Designing a minibinder against a Planctomycetota nickel uptake protein

The target is the nickel uptake substrate-specific transmembrane region from Planctomycetota, or possibly one domain of it: MHPVAMMNRSTYYVAVALCFAICTGCSDGGPELASVTGVVTIDGRPIPNAVLTFVPEEGSPSYGQTSRDGHYALMFTDTKQGAMLGTHQVSIEMQRISKEEMAEMKAQGMEVPDKSVDIPKAYRQPGALTAEVKRGSNAIDFHLEAKTK

The starting binder has 67 residues: SDGFLLSAYLNEIEKKIEKFRRQKRENPGGTPEQRAEAKKFLRLLKRLAKKSSQARALLEEFEKVLA

Predicted structure:
Amino acid sequence: MHPVAMMNRSTYYVAVALCFAICTGCSDGGPELASVTGVVTIDGRPIPNAVLTFVPEEGSPSYGQTSRDGHYALMFTDTKQGAMLGTHQVSIEMQRISKEEMAEMKAQGMEVPDKSVDIPKAYRQPGALTAEVKRGSNAIDFHLEAKTK
Amino acid sequence: SDGFLLSAYLNEIEKKIEKFRRQKRENPGGTPEQRAEAKKFLRLLKRLAKKSSQARALLEEFEKVLA
Repeated sequence: MHPVAMMNRSTYYVAVALCFAICTGCSDGGPELASVTGVVTIDGRPIPNAVLTFVPEEGSPSYGQTSRDGHYALMFTDTKQGAMLGTHQVSIEMQRISKEEMAEMKAQGMEVPDKSVDIPKAYRQPGALTAEVKRGSNAIDFHLEAKTK
Repeated sequence: SDGFLLSAYLNEIEKKIEKFRRQKRENPGGTPEQRAEAKKFLRLLKRLAKKSSQARALLEEFEKVLA
């Protein structure tokens, strides 16, 4: 049994200072990144299989891909999660197949859908969407509208 | 660029995987025709997996069917 109530302010300062010393090694090897997750919808419906690109004012972009339920998590590299801090311009584009892939699917007996619902062109380019990435965890949702002006 | 949305085909891909799974239960070695079909489907699915995590999950599922 070790009662924490025996710690005074001086003992607390020592414990806090020790934690700071341990954490200094975590900032080595690249920019500070923050976790970014969220959902993407269009007219209230989740958008599966979309690619998000977060482009900071300076530095390298981060990318995310929505799951079947519209959720995404950003990756900075193949192994590092998150995005750089600051303001990002965001673009969202749905994944596509080529005409060759479509022809291969048809040749293999898979039905070729005649119509598809896409997102407006404005969302596929930088300028329509922005996001602020702050230290820590960021939950950033995009609720798109199928009709834009 | 323009093209059909991958999400529209994911259900068809799942149906195709289930067809192969059923065929393997009925004939584990498969016919030469079934093996050739599986090989073509695998190549296509590998290409799609490069651009979609959902297609990559389906590829992993199909590889278990083939194992």

The site centres on the target's Met94 to Val117, where hydrophobic Ile97, Met102, Met105 and Met110 lie near acidic Glu101 and Glu104. Target Asn49 and Gln65 add a polar patch. All structures here are computed, and each outcome is inferred from a predicted interface rather than measured. Every mutant is made from the running best binder.

1. Q: Binder Phe41 rests against target Met110, and its backbone hydrogen-bonds to Gln108. If I change phenylalanine 41 to tyrosine, does predicted binding go down?

A: Yes, it drops sharply, and no reliable complex emerges. Tyrosine adds only a hydroxyl, so this position probably accommodates a polar group poorly.

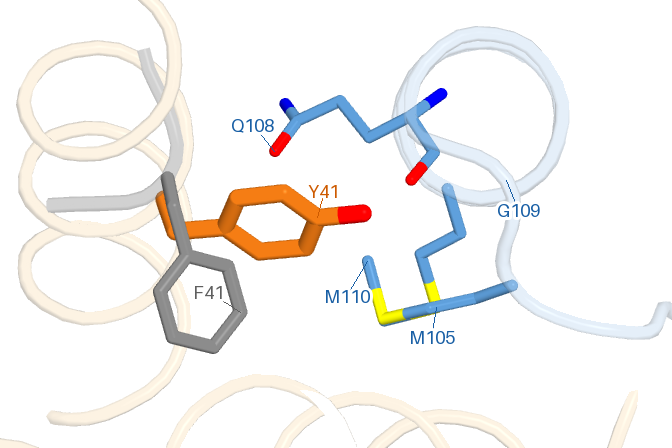
Phenylalanine 41 to tyrosine, overlaid on the earlier pose, with the old side chain gray, the new orange, and target residues including Gln108 and Met110 blue. These views use one predicted model apiece and draw its polar contacts as dashes; the discussion ignores those that don't recur across predictions.

2. Q: Binder Leu6 touches target Gln95 and Ile97, while Leu44 touches target Glu104 and Met105. I'm considering leucine 6 to serine with leucine 44 to phenylalanine. Is predicted binding better or worse?

A: Far worse, with no dependable placement. Serine may sacrifice hydrophobic contact and phenylalanine may crowd the target's helix, but their effects cannot be separated.

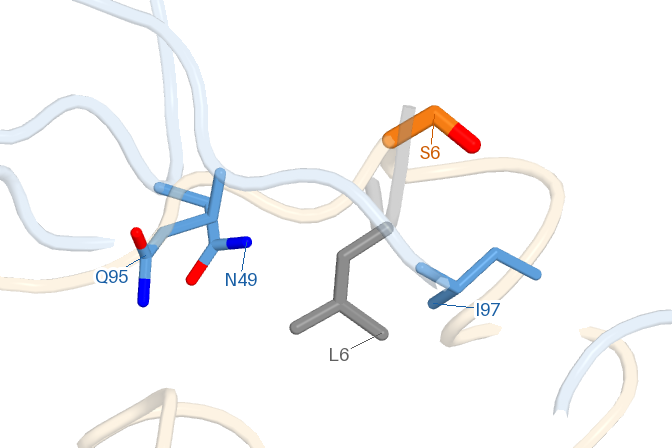
Leucine 6 to serine, overlaid on the earlier pose near target Gln95 and Ile97.

3. Q: Binder Lys51 forms a salt bridge with target Glu101 and contacts Gln65, Gln95 and Arg96; Ser52 hydrogen-bonds to target Asn49. Tell me if lysine 51 to aspartate with serine 52 to leucine compromises predicted binding.

A: Yes, severely, and the pose becomes uncertain. Aspartate could repel Glu101, and leucine cannot make serine's side-chain hydrogen bond; either may matter.

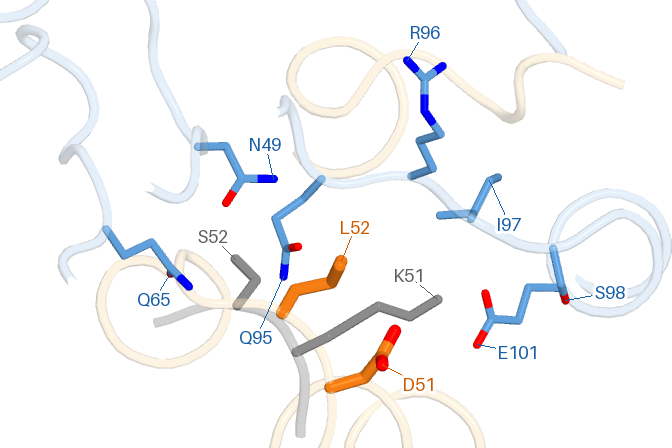
Lysine 51 to aspartate and serine 52 to leucine, overlaid on the earlier pose near target Asn49 and Glu101.

4. Q: Binder Leu5 sits in a loop against target Met94, Arg96, Ser116 and Asp118. If I change leucine 5 to glutamine, does modelled binding fall?

A: No, it holds steady, and leucine stays. Gln5 keeps Met94 and Ser116 and hydrogen-bonds to target Val117's backbone. Hydrogen bonds lost from binder Phe41 and Lys51 may offset this.

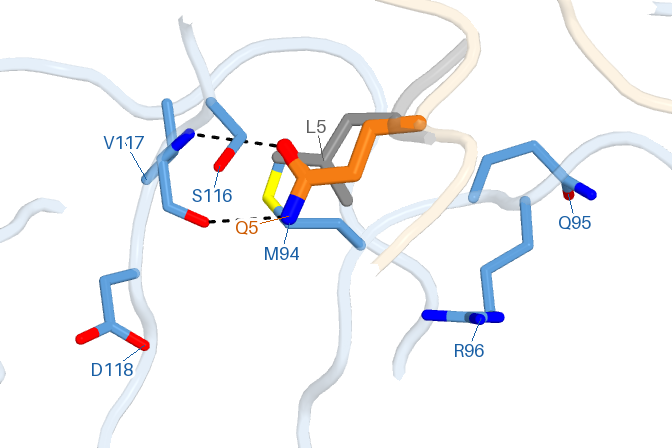
Leucine 5 to glutamine beside target Met94, Ser116 and Val117.

5. Q: Binder Lys16 touches target Met110 and hydrogen-bonds to Gln108's backbone. Is lysine 16 to arginine expected to bind better or worse than the running best?

A: Neither, so lysine stays. Arginine, also long and positive, repeats both contacts, which probably explains the tie despite small shifts elsewhere.

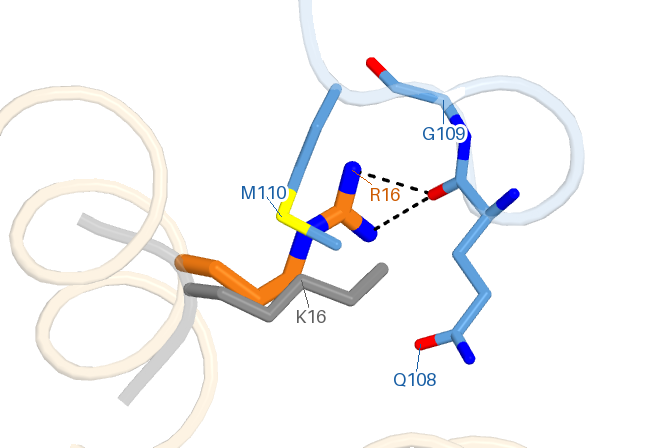
Lysine 16 to arginine beside target Gln108 and Met110.

6. Q: Binder Arg47, in helix 2, forms a salt bridge with target Glu104. Does changing arginine 47 to asparagine compromise predicted binding?

A: No, it is intact but no better, so arginine stays. Asn47 only grazes target Glu101, and binder Lys40 gains a backbone hydrogen bond to target Gln108. The bridge seems dispensable.

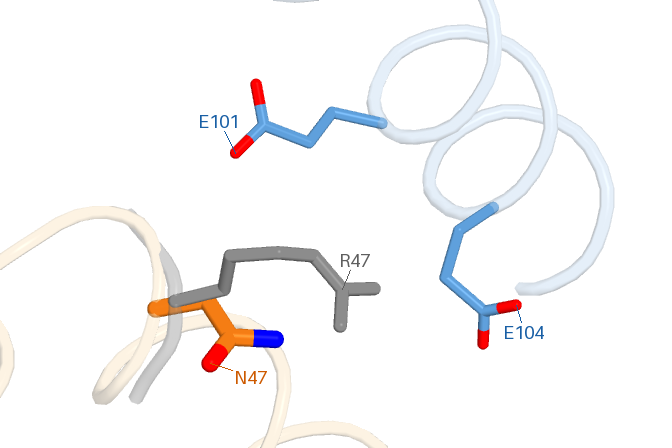
Arginine 47 to asparagine near target Glu101 and Glu104.

7. Q: Binder Leu6 meets target Gln95 and Ile97, and Leu48 meets target Glu101 and Met105. If I introduce leucine 6 to isoleucine and leucine 48 to asparagine, does computed binding go down?

A: Yes, steeply, leaving no trustworthy pose. Isoleucine's branching may fit poorly, or polar asparagine may spoil the packing against Met105.

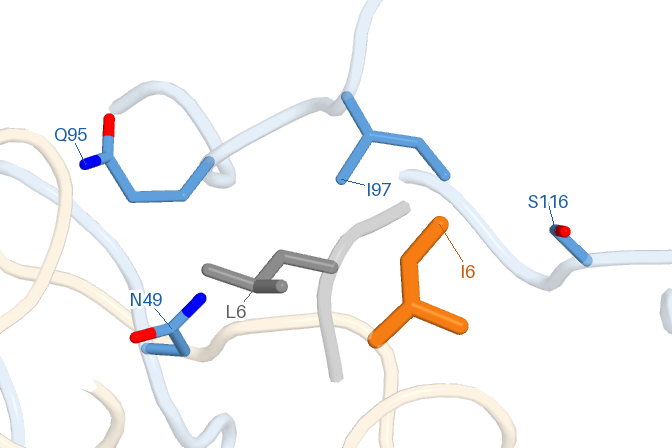
Leucine 6 to isoleucine, overlaid on the earlier pose near target Gln95 and Ile97.

8. Q: In helix 1, binder Leu6 lies against target Gln95 and Ile97, and Ala8 against target Pro113. With leucine 6 to arginine and alanine 8 to histidine, is predicted binding better or worse?

A: Much worse, and the binder cannot be placed reliably. Both replacements put larger, polar groups where nonpolar ones pack, so either could be responsible.

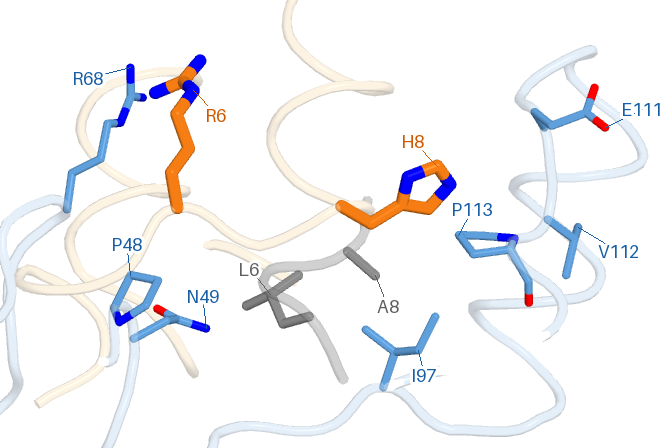
Leucine 6 to arginine and alanine 8 to histidine, overlaid on the earlier pose near target Ile97 and Pro113.

9. Q: Binder Phe4 touches target Ile97 and Met102, pairing backbones with Ile97; binder Gln34 has no consistent partner. Tell me if phenylalanine 4 to histidine with glutamine 34 to glutamate compromises modelled binding.

A: No, it is about the same, and neither is kept. His4 loses the Ile97 packing but retains the backbone bond and Met102 contact, which may suffice. Glu34 remains unengaged.

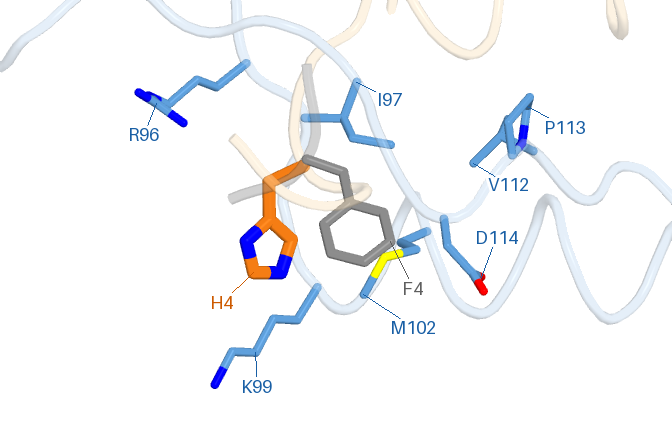
Phenylalanine 4 to histidine beside target Ile97 and Met102.

10. Q: Binder Ser7 only brushes target Pro48, Asn49 and Met94. If I change serine 7 to glutamate, does predicted binding go down?

A: No, it goes up, and this mutant becomes the running best. Glu7 settles against Pro48 and Met94, probably because its longer side chain spans a gap that serine leaves open.

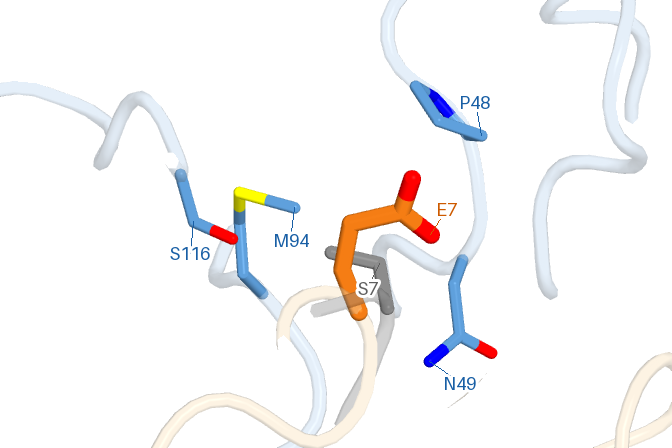
Serine 7 to glutamate beside target Pro48, Asn49 and Met94.

11. Q: Binder Glu7 now touches target Pro48 and Met94, and Phe41 touches target Met110. I'm weighing glutamate 7 to methionine with phenylalanine 41 to serine. Is expected binding better or worse?

A: Far worse. Met7 keeps only Pro48, Ser41 trades Met110 for a hydrogen bond to target Gln108, and binder Phe4 loses its packing with target Ile97. The lost packing plausibly outweighs the new bond.

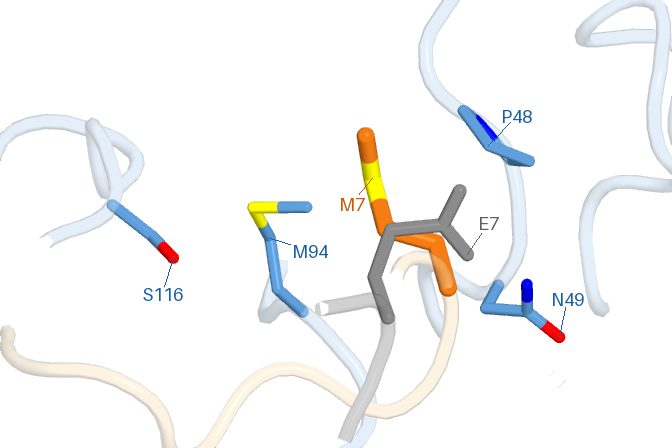
Glutamate 7 to methionine near target Pro48 and Met94.

12. Q: Binder Leu5 touches target Met94, Arg96 and Asp118; Lys16 touches target Gln108 and Met110, bonding to Gln108's backbone. Does leucine 5 to glutamine with lysine 16 to histidine compromise predicted binding?

A: It doesn't; it strengthens it, and both carry forward. Gln5 again contacts target Met94, Ser116 and Val117's backbone. His16 keeps the packing without the hydrogen bond, while binder Ala8 and Glu12 reach target Pro113 and Glu111, respectively. Gln5 alone is neutral in mutant 4, so the gain may depend on His16 or on the combination.

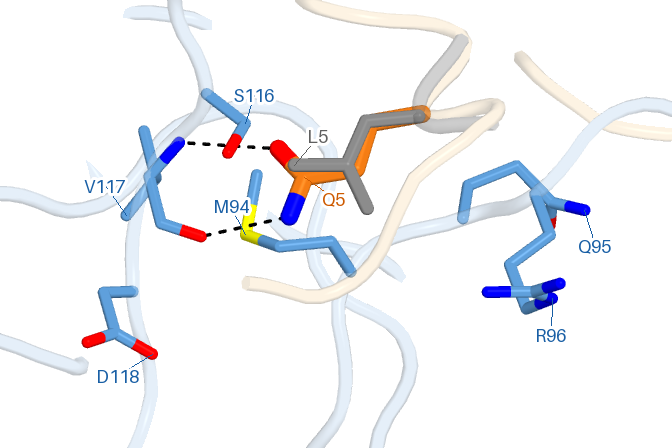
Leucine 5 to glutamine beside target Met94, Ser116 and Val117.

13. Q: Binder Tyr9 contacts target Ile97, Met102, Met105 and Pro113; Ser52 hydrogen-bonds to target Asn49 and Gln65. If I introduce tyrosine 9 to phenylalanine and serine 52 to glutamine, does modelled binding fall?

A: Yes, greatly. Phe9 retains only Ile97 and Met105, and Gln52 leans on target Gln95 without either hydrogen bond. Shorter reach at 9 or extra bulk in the loop could explain it.

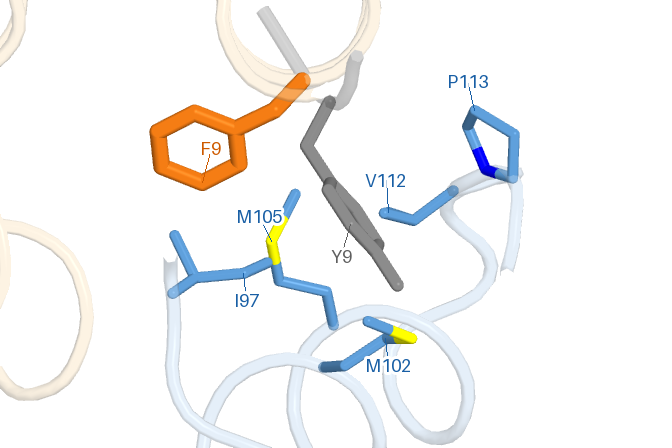
Tyrosine 9 to phenylalanine near target Ile97, Met102 and Met105.

14. Q: Binder Lys40 grazes target Gln108, and Gln54, in helix 3, touches target Asn49. With lysine 40 to phenylalanine and glutamine 54 to methionine, is computed binding better or worse?

A: Much worse, with no credible pose. Methionine may suit the polar patch poorly, but such light contacts do not readily explain so large a loss.

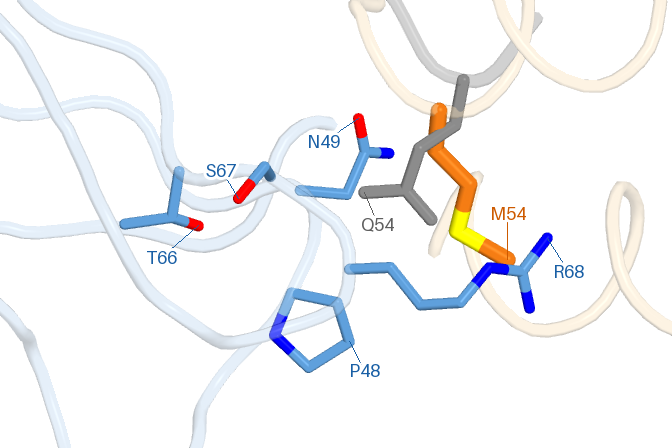
Glutamine 54 to methionine near target Asn49 and Arg68.

15. Q: Binder Gly3 scarcely reaches target Arg96, while Leu44 rests on target Glu101, Glu104 and Met105. Tell me if glycine 3 to aspartate with leucine 44 to lysine compromises predicted binding.

A: Yes, badly, and no pose is convincing. Despite the nearby glutamates, position 44 may need hydrophobic packing more than positive charge; alternatively, the loop may need glycine's flexibility.

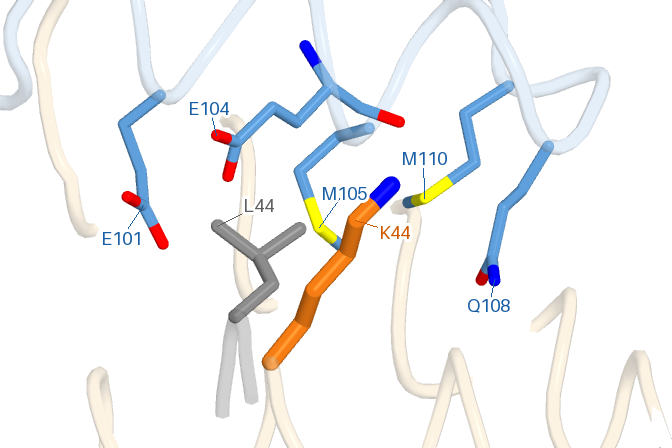
Leucine 44 to lysine near target Glu101, Glu104 and Met105.

16. Q: Binder Leu44 contacts target Glu101, Glu104 and Met105, and Arg47 pairs with target Glu104. If I introduce leucine 44 to tyrosine and arginine 47 to histidine, does predicted binding go down?

A: Yes, it drops markedly. Both new residues hydrogen-bond to Glu101, yet binder Phe4, Glu12 and Leu48 lose packing with target Ile97, Met110 and Glu101, respectively. The rings may disturb the wider fit.

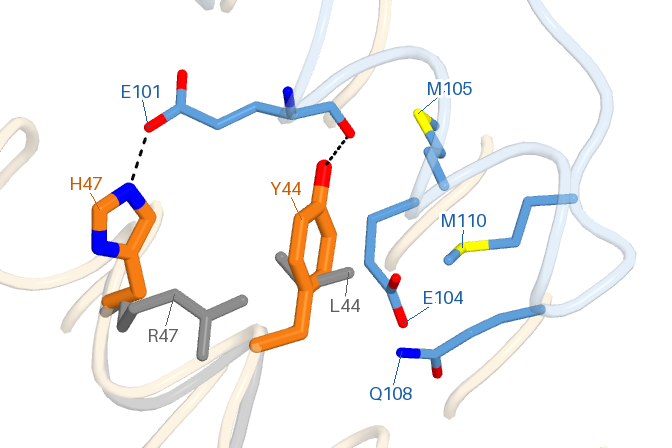
Leucine 44 to tyrosine and arginine 47 to histidine beside target Glu101, Glu104 and Met105.

17. Q: Binder Leu6 pairs backbones with target Gln95 and touches Ile97; Leu44 meets target Glu101, Glu104 and Met105. I'm considering leucine 6 to proline with leucine 44 to tyrosine. Is modelled binding better or worse?

A: Neither, and the running best stands. Pro6, lacking an amide hydrogen, touches Gln95 without the backbone bond. Tyr44 hydrogen-bonds to Glu101 and reaches target Gln108 and Met110. The binder docks differently, so this tolerance may not apply to the earlier pose.

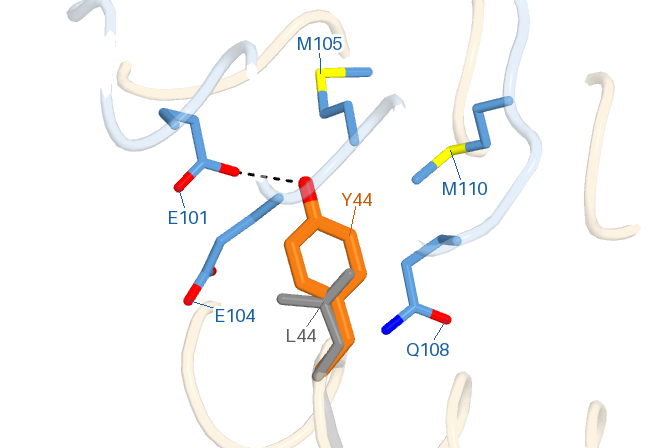
Leucine 44 to tyrosine near target Glu101 and Met110, with the old binder overlaid on the new pose.

18. Q: Binder Tyr9 lies among target Ile97, Met102, Met105 and Pro113. Does changing tyrosine 9 to arginine compromise expected binding?

A: No, it stays level, and the running best is unchanged. Arg9 contacts target Ile97, Met102, Met105 and Val112, its long hydrocarbon stem probably standing in for the ring.

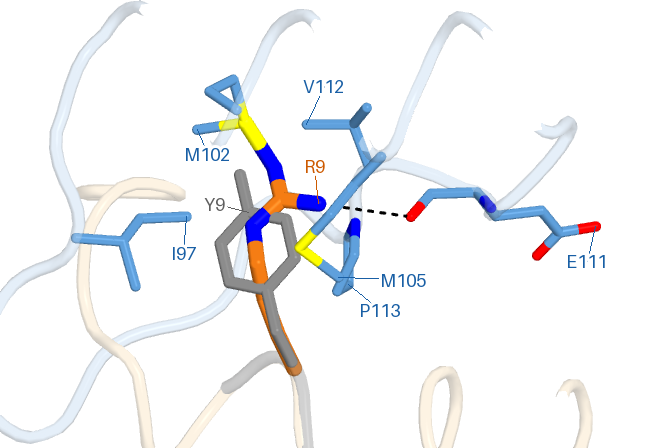
Tyrosine 9 to arginine beside target Met102, Met105 and Val112.

19. Q: Binder Tyr9 covers that same hydrophobic patch, and Leu10 just brushes target Asn49. If I introduce tyrosine 9 to arginine and leucine 10 to isoleucine, does predicted binding go down?

A: No, it goes up, and both are kept. Arg9 contacts target Met102, Met105 and Val112. Binder Asp2 gains a salt bridge to target Arg96, and His16 a hydrogen bond to target Gln108, but both also appear with Arg9 alone. Ile10 therefore makes the difference alongside Arg9, though its faint contact with Asn49 does not explain why.

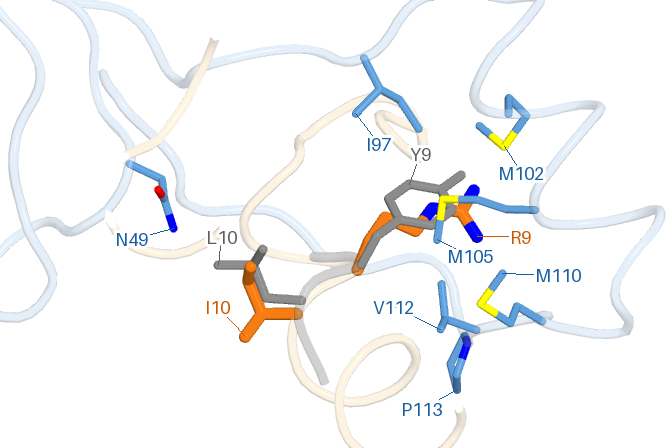
Tyrosine 9 to arginine and leucine 10 to isoleucine near target Asn49, Met102 and Met105.

Mutant 19 is the overall best, carrying Gln5, Glu7, Arg9, Ile10 and His16, and is predicted to bind far better than the start: SDGFQLEARINEIEKHIEKFRRQKRENPGGTPEQRAEAKKFLRLLKRLAKKSSQARALLEEFEKVLA

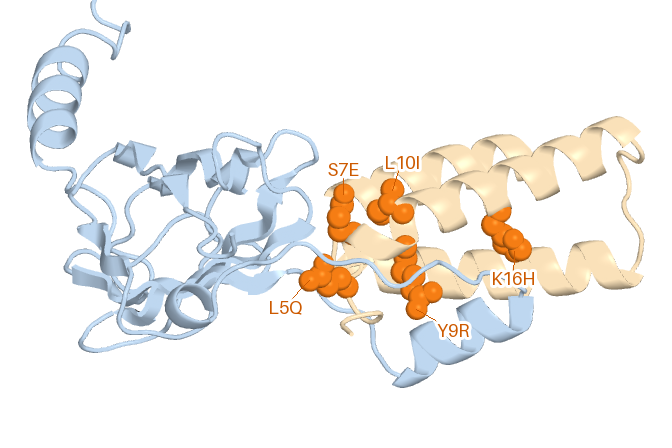
The whole final complex, with the target pale blue, the binder pale orange and side chains that differ from the start as orange spheres.

The predictions favor a binder whose positions 4 and 6 pair backbones with target Ile97 and Gln95, and whose Leu6, Phe41, Leu44 and Leu48 cover target Ile97, Met105 and Met110. They also favor keeping positive Lys51 opposite target Glu101, with small Ser52 and polar Gln54 beside target Asn49. Of these binder residues, only Phe41 is tested alone.

Around that core, they favor glutamate at 7 reaching target Pro48 and Met94, and a long side chain at 9 across the target's methionines, best as arginine paired with Ile10. Gln5, bonding to target Val117's backbone, does well together with His16 beside target Gln108. Binder positions 4 and 47 appear more forgiving.

The predictions argue against a hydroxyl at binder position 41. Less certainly, because the replacements come in pairs, they disfavor polar or charged substitutes for the core leucines, an acid at 51, bulk at 52, and giving up hydrophobic packing to gain a hydrogen bond.